# A nanobody at the surface of a Roseovarius cupin

The starting design was a nanobody (VHH) that lay with its CDR3 loop and part of its framework against the target, a ChrR-like cupin domain-containing protein from Roseovarius. All structures and binding effects described here were predicted by computation, and none is an experimental result.

Target sequence: MSDPFQPTRGVTTLDRPASGTAYLNQSSVDWQETGTTGFETKPLYQSASGEMTMLMKIAPGAVSEAHAHDTVEEIYVLEGSFFDDENSYEAGDLIIRAPGAVHTAGSKSGALVLLKFSPA

Starting binder sequence: EVQLVESGGGLVQPGRSLTLSCAASGFTFEDVTLGWYRQAPGKQRELVAAIYRGSTMYADSVKGRFTISRDNAKNSIYLQMNSLRPEDTALYYCARIKEYGGYYVAHYWGQGTQVTVSS

Co-folded model of the target and the binder:
């Protein structure tokens, strides 16, 4: 049985611990580009079942293309403002997207959000 | 165990070409996104190119000069780098990438291969 705390090569994320508690400080994780201009991420936690928790930094004026996915998406606005096709959100807001929801994502002034993707 | 092993880096003159290789093991190769990131000193790691089956993506700064390719029989990807410039100087990482909500996230990468473009 592999050690669940053993880091993968070159990437530091948490996996689900076999027992007890695992943690990391997000400052130990470097920002990486997501392939969407102006959207950068820090992956923090992933599971074998397909869960992913990440921070996302959205540059002022950045907007994503419309897209959909087969996971539940949770978005917590930590700093700044974030908008989609339907609403504008500010720090403290929680957004939940059902699987298959088509949406854009963007920010006028910049944002920091916490994202969680979960299997449907 | 996932392994990504880069090779092919070196010192080259501006305008010359270089091919990077990445041998992958420990996963089913054909159904994953693979790609190249690079990190120059003092800079953030940036996505250079990605490939999923027949679909490719390139950063604007390398379009027309770099070509990513994939050989499923050899479990390898390649980055052909033409018309190299000093600003291409960086540590180049092969990465296994997953997409979450339309966003690429590198989950694994190797230790990198250095490319230095200098006269």
């Amino acid at each position: 049985m592999s050690d669940p705390f053993q880091p993968t090569r070159g990437v530091t994320t948490l996996d689900r611990p076999a027992s007890g508690t695992a943690y990391l400080n997000q400052s130990s994780v470097d920002w990486q580009e997501t392939g969407t201009t102006g959207f950068e991420t820090k992956p923090l936690y992933q599971s074998a079942s397909g869960e992913m928790t990440m921070l996302m930094k959205i540059a002022p004026g950045a907007v994503s293309e419309a897209h959909a996915h087969d996971t539940v998406e949770e978005i917590y606005v930590l700093e700044g403002s974030f908008f989609d096709d339907e609403n504008s959100y500010e720090a403290g807001d929680l957004i939940i997207r059902a699987p298959g929801a088509v949406h854009t994502a963007g920010s006028k002034s910049g944002a920091l959000v916490l994202l969680k993707f979960s299997p449907a | 165990e996932v392994q990504l092993v880069e090779s092919g880096g070196g010192l080259v003159q501006p305008g010359r070409s270089l091919t990077l290789s990445c041998a992958a093991s420990g996963f089913t190769f054909e159904d994953v996104t693979l790609g190249w990131y690079r990190q120059a000193p003092g800079k953030q790691r940036e996505l250079v190119a990605a490939i999923y089956r027949g679909s490719t993506m390139y950063a604007d700064s390398v379009k027309g000069r770099f070509t990513i390719s994939r050989d499923n029989a050899k479990n390898s990807i390649y980055l052909q780098m033409n018309s190299l410039r000093p600003e291409d100087t960086a540590l180049y990482y092969c990465a296994r990438i997953k997409e979450y909500g339309g966003y690429y996230v590198a989950h694994y990468w190797g230790q990198g291969t250095q490319v230095t473009v200098s006269s």

Numbering is sequential along each chain and follows no antibody scheme. In the binder's CDR3, Y100 rested on target M52 and F117, Y103 on target T34, T36, F39 and M56, and V105 on target P43 and M54. The backbones of binder G101, Y104 and A106 hydrogen-bonded to target H67, T34 and Q32, respectively, and binder H107 bonded to target Q46. From the framework, Q44, L47 and W109 formed hydrogen bonds with target E40, E33 and R9, respectively, while binder E46 sat near the like charge of target E33.

## Along CDR3

The first candidate carried Y to L at position 108, where the tyrosine had only grazed target V11. It outperformed the start in silico and became the template, the best design so far and the basis for further mutations. The leucine packed against target G10, and binder R45 gained a salt bridge to target D30, a backbone hydrogen bond with W31 and contact with Q32. The smaller side chain may have let the framework settle closer.

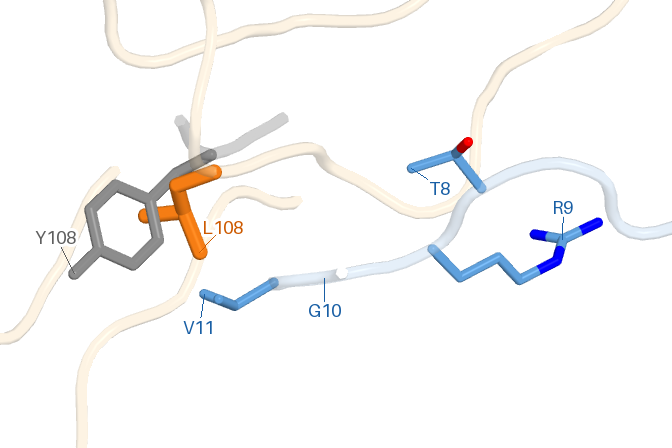
Y to L at position 108 near target R9, G10 and V11, with the old side chain gray, the new one orange and target residues blue. Throughout, dashed lines are the polar contacts of just the one model drawn; only those that persist from model to model count as bonds in the text.

Next came G to Y at position 101, whose backbone had bonded to target H67. This was predicted to weaken binding greatly. The binder adopted a different pose, with the tyrosine among target M56, H67, H69, L115 and F117 and hydrogen-bonded to E73 and H103. These contacts probably came at the expense of the original fit.

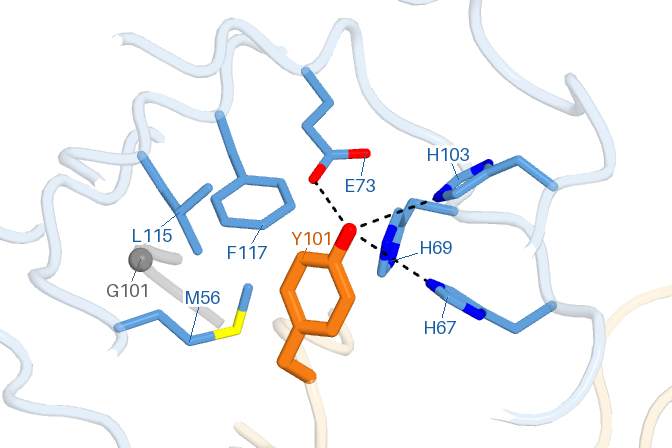
G to Y at position 101 near target H67, E73 and H103, with the template overlaid on the candidate's pose.

The neighboring glycine, which brushed target T36, was changed by G to E at position 102. The candidate underperformed badly in silico. The glutamate touched target H67 and its backbone bonded to T36, but binder R45 lost its salt bridge and binder Q44 its contact with target W31. Accommodating it may have disturbed the framework.

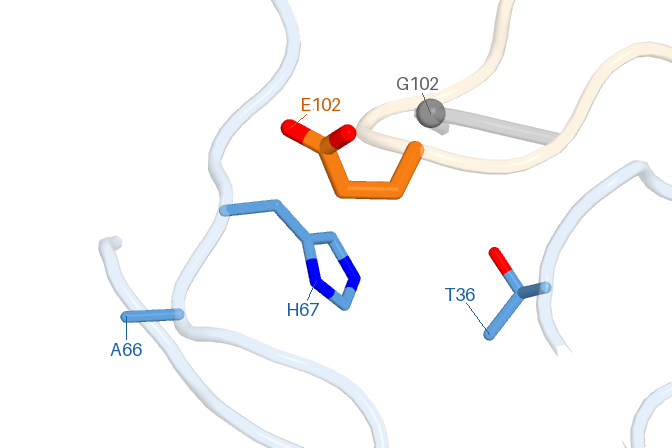
G to E at position 102 beside target T36, A66 and H67.

A to D at position 106 altered a residue whose backbone bonded to target Q32. Predicted binding fell sharply, and no reliable pose emerged. The site may have lacked room for more than a small side chain, and burying a charge could have added to the cost.

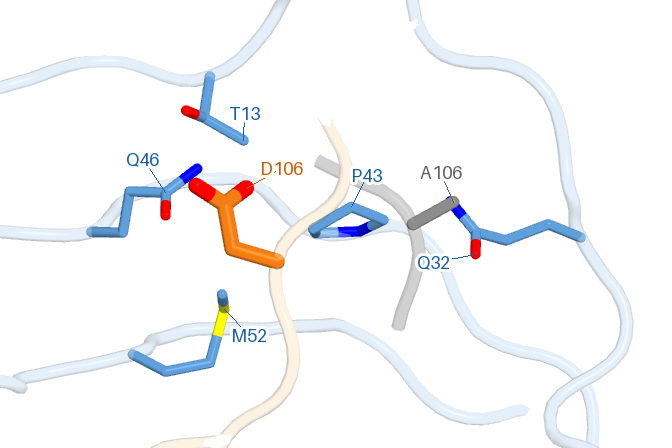
A to D at position 106, overlaid on the template's pose, near target Q32, P43 and Q46.

## CDR3 and the patch around target M52, M54 and F117

Y to F at position 100 removed the hydroxyl from the ring lying on target M52 and F117. The mutation was predicted to weaken binding. Phenylalanine kept the same partners, so the contacts did not explain the preference for tyrosine.

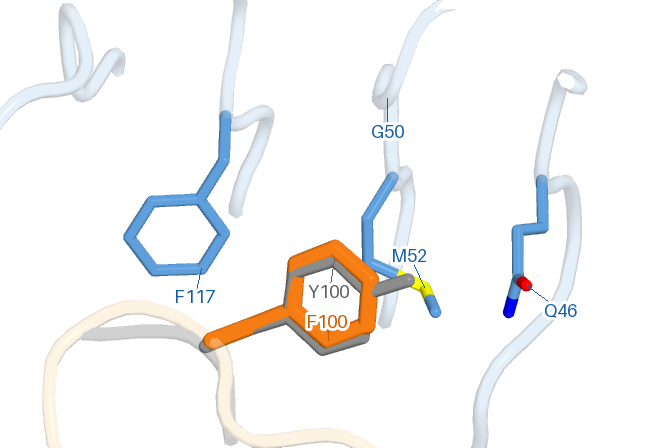
Y to F at position 100 beside target M52 and F117.

With V to I at position 105, the side chain facing target P43 and M54 grew by a carbon. This candidate underperformed the template in silico. Isoleucine retained those contacts and also reached target T41, which suggested that valine already filled the available space.

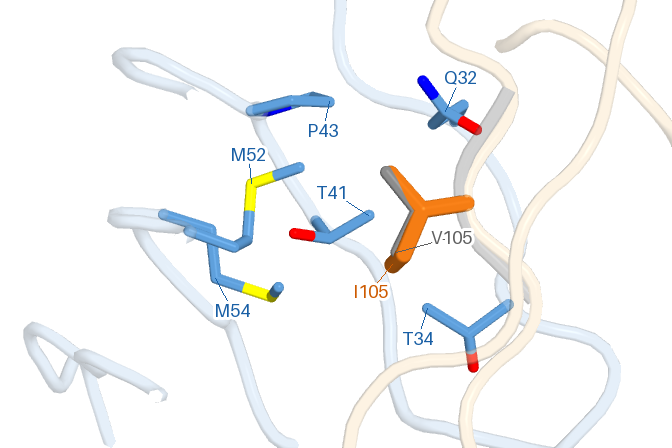
V to I at position 105 among target T41, P43 and M54.

G to V at position 101 added a branched side chain where the backbone bonded to target H67. Modelled binding was far weaker. The pose changed, bringing the valine against target T34, T41, M54 and F117, perhaps because the original arrangement could not hold bulk so near the backbone.

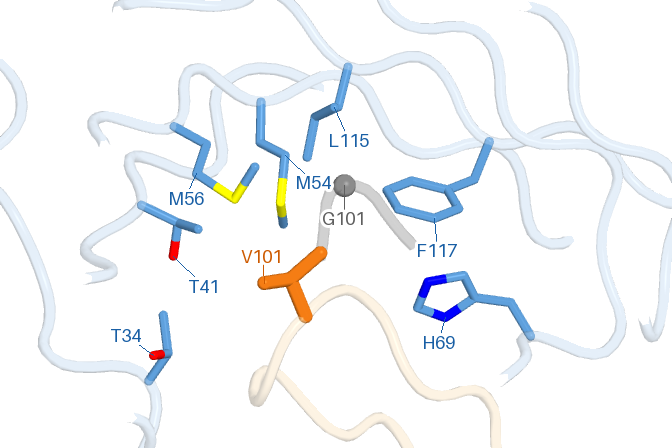
G to V at position 101 near target T34, T41, M54 and F117, with the template overlaid on the candidate's pose.

G to S at position 101 replaced the same glycine beside target H67. Predicted binding was essentially unchanged, and the template kept glycine. Serine preserved the backbone bond, added a side-chain bond to target H67 and touched H69 and F117. It seemed small enough to fit, although its extra contacts brought no clear benefit.

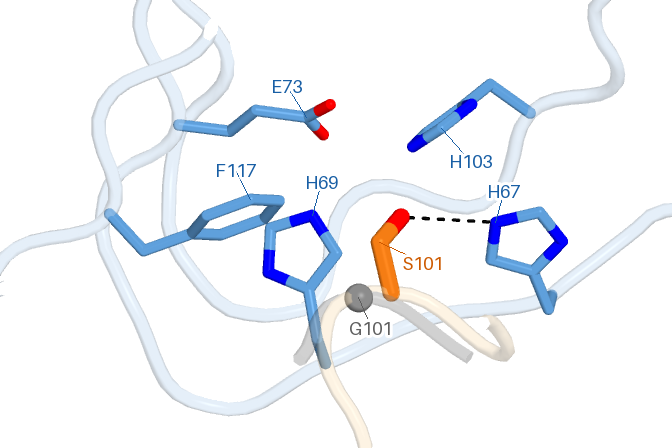
G to S at position 101 beside target H67, H69 and F117.

Y to P at position 100 took the aromatic ring away from target M52 and F117. In silico, the candidate underperformed by a wide margin. Proline still touched both and reached target M54, but binder Q44 lost its packing against target W31 and E40 and its bond to E33. Proline's constrained backbone may have reshaped the loop, with effects as far away as the framework.

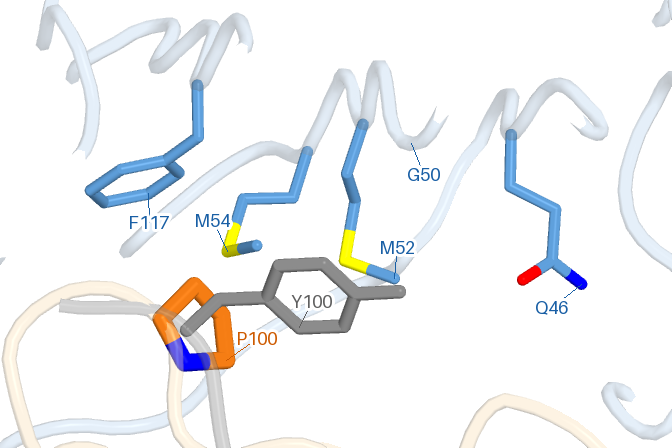
Y to P at position 100 near target M52, M54 and F117.

Y to W at position 100 enlarged the ring on target M52 and F117 and was predicted to weaken binding severely. Tryptophan kept both partners and added target G50, so the contacts alone did not account for the loss. Together, the variants here suggested a site sensitive to tyrosine's particular shape and hydroxyl.

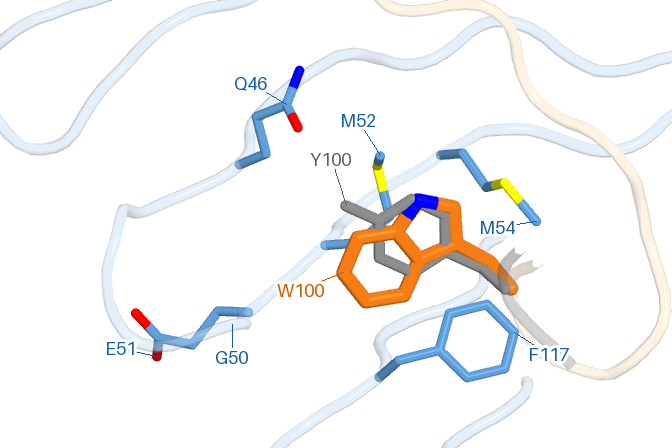
Y to W at position 100 near target G50, M52 and F117.

Y to Q at position 103 replaced the ring nestled among target T34, T36, F39 and M56. A large drop in predicted binding followed. In an altered pose, glutamine hydrogen-bonded to target T41 and the backbone of E33. These polar bonds apparently could not replace the packing of a broad aromatic face.

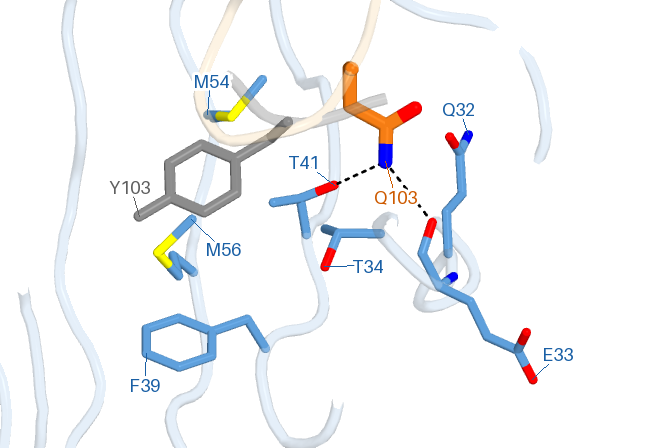
Y to Q at position 103 near target E33, F39, T41 and M56.

## CDR3 beside target Q46, H67 and P43

H to I at position 107 changed a residue that leaned on target Q46. The mutation was predicted to strengthen binding and joined L108 in the template. Isoleucine met the same target residue, leaving the gain unexplained by contacts, though a branched, nonpolar side chain may have suited this stretch of the loop.

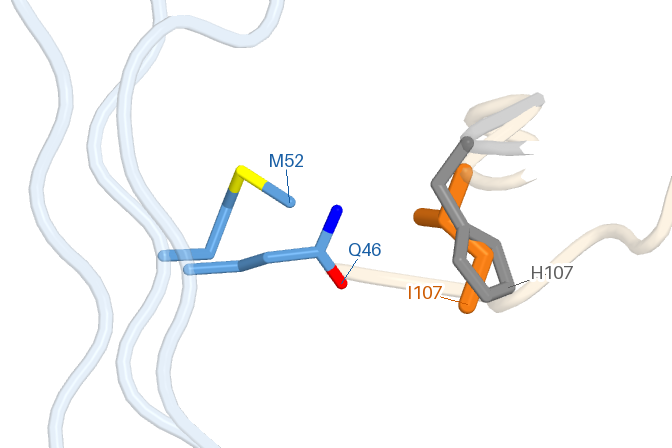
H to I at position 107 beside target Q46 and M52.

On this template, G to L at position 101 again altered the glycine bonded to target H67. The candidate greatly underperformed in silico. Leucine touched target H69, E73 and F117, but the backbone bond disappeared, as did the salt bridge from binder R45 to target D30. Its bulk probably displaced the loop.

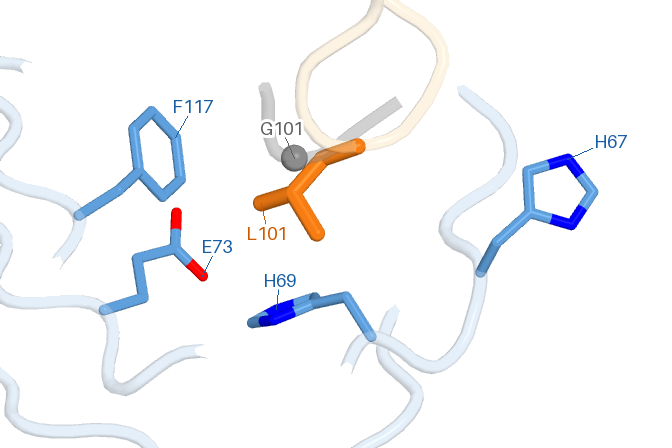
G to L at position 101 among target H67, H69, E73 and F117.

G to K at position 101 put a long, positive side chain at that same contact with target H67. Binding was predicted to be much weaker, and the binder could not be placed with confidence. Any attraction to nearby target E73 seemingly failed to offset lysine's size.

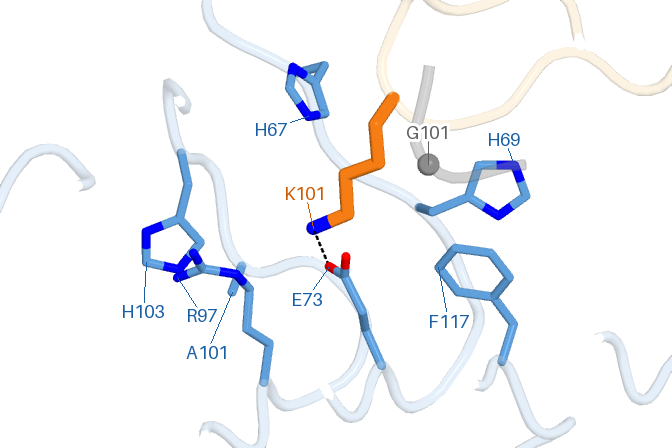
G to K at position 101 with target H67, H69 and E73.

V to L at position 105 lengthened the side chain on target P43 and M54 and moved its branch outward. It underperformed heavily in silico and gave no dependable pose. As with isoleucine, fit appeared to matter more than added hydrophobic surface.

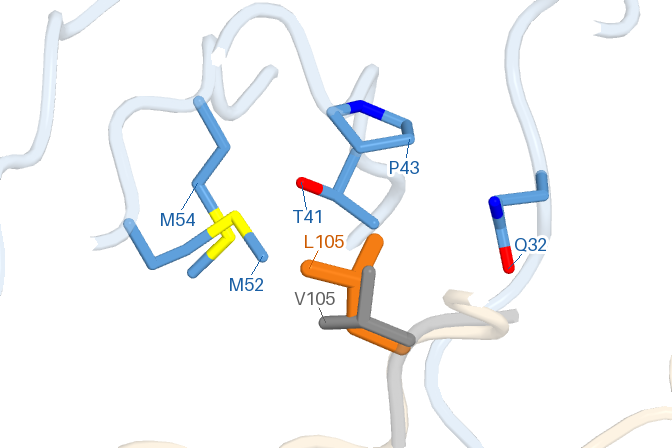
V to L at position 105 with target T41, P43 and M54.

## CDR2 and CDR3 against the target's loops

In CDR2, M to Y at position 57 replaced a methionine that scarcely reached target G35. This candidate outperformed the template in silico and took its place. The tyrosine packed against G35, plausibly because a glycine leaves the target's backbone exposed to a flat ring.

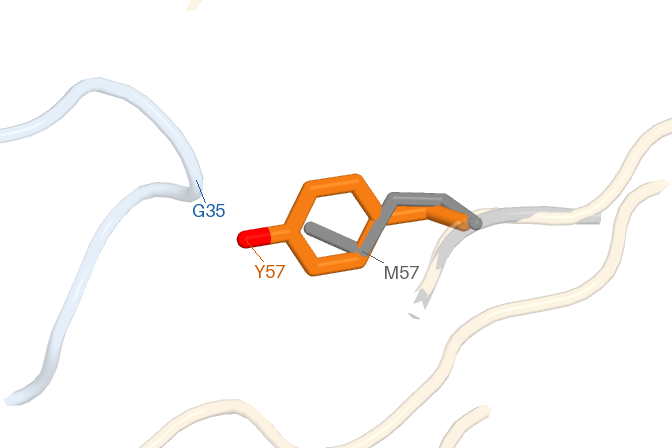
M to Y at position 57 beside target G35.

G to W at position 101 changed a glycine that, in this template, only lightly touched target H67, H69 and F117. Predicted binding weakened greatly. Tryptophan packed against those residues and its backbone bonded to H67, while binder L108 lost contact with target G10. Despite other contacts gained, making room for the ring may have strained the overall fit.

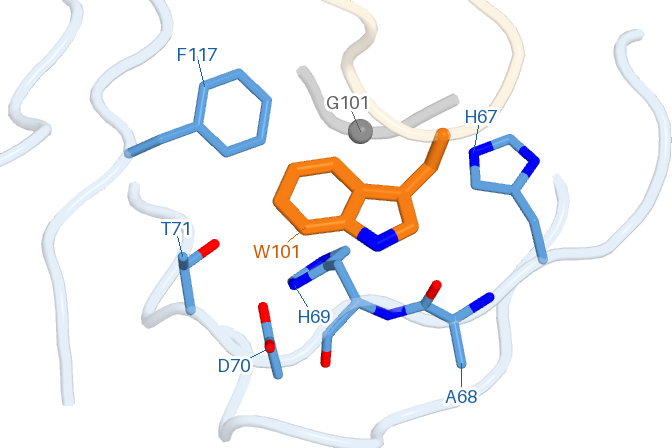
G to W at position 101 near target H67, H69 and F117.

A to W at position 106 placed a large ring on the residue whose backbone bonded to target Q32. The candidate fell far below the template in silico, with no trustworthy pose. Since aspartate had fared similarly, limited space was a likelier cause than charge alone.

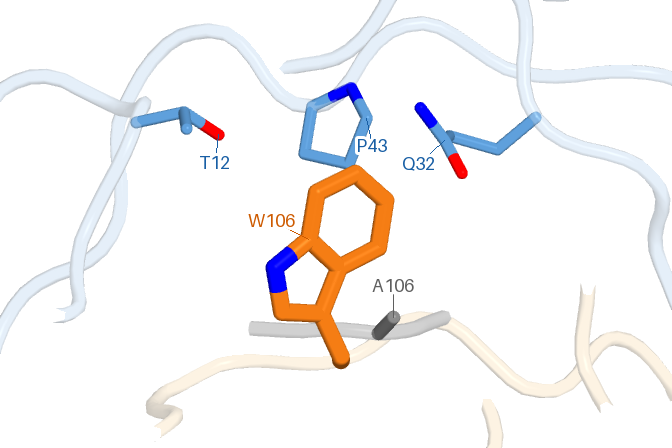
A to W at position 106 with target T12, Q32 and P43.

## The whole interface

The best design combined Y to L at position 108, H to I at position 107 and M to Y at position 57. It far outperformed the start in silico, and its interface was confidently predicted.

Final binder sequence: EVQLVESGGGLVQPGRSLTLSCAASGFTFEDVTLGWYRQAPGKQRELVAAIYRGSTYYADSVKGRFTISRDNAKNSIYLQMNSLRPEDTALYYCARIKEYGGYYVAILWGQGTQVTVSS

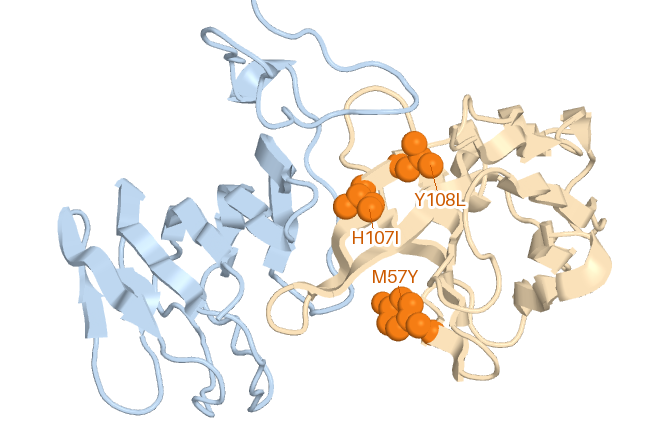
The final complex, with the target pale blue, the binder pale orange and side chains that differ from the start shown as orange spheres.

The predictions favored a binder anchored by tyrosine at 100 on target M52 and F117, tyrosine at 103 against target F39 and M56, and valine at 105 on target P43 and M54. Backbone hydrogen bonds from binder R45, L47, Y104 and A106 held the target loop from W31 to T34, supported by binder Q44 and the R45 salt bridge. Around this core, the preferred binder residues were leucine at 108 on target G10, isoleucine at 107 on target Q46 and tyrosine at 57 on target G35.

The predictions also favored keeping parts of CDR3 small: glycine or serine at 101, glycine at 102 and alanine at 106. They argued against bulk or charge at those positions, a larger residue at 105 and replacement of either anchoring tyrosine, even when the new side chain made additional contacts.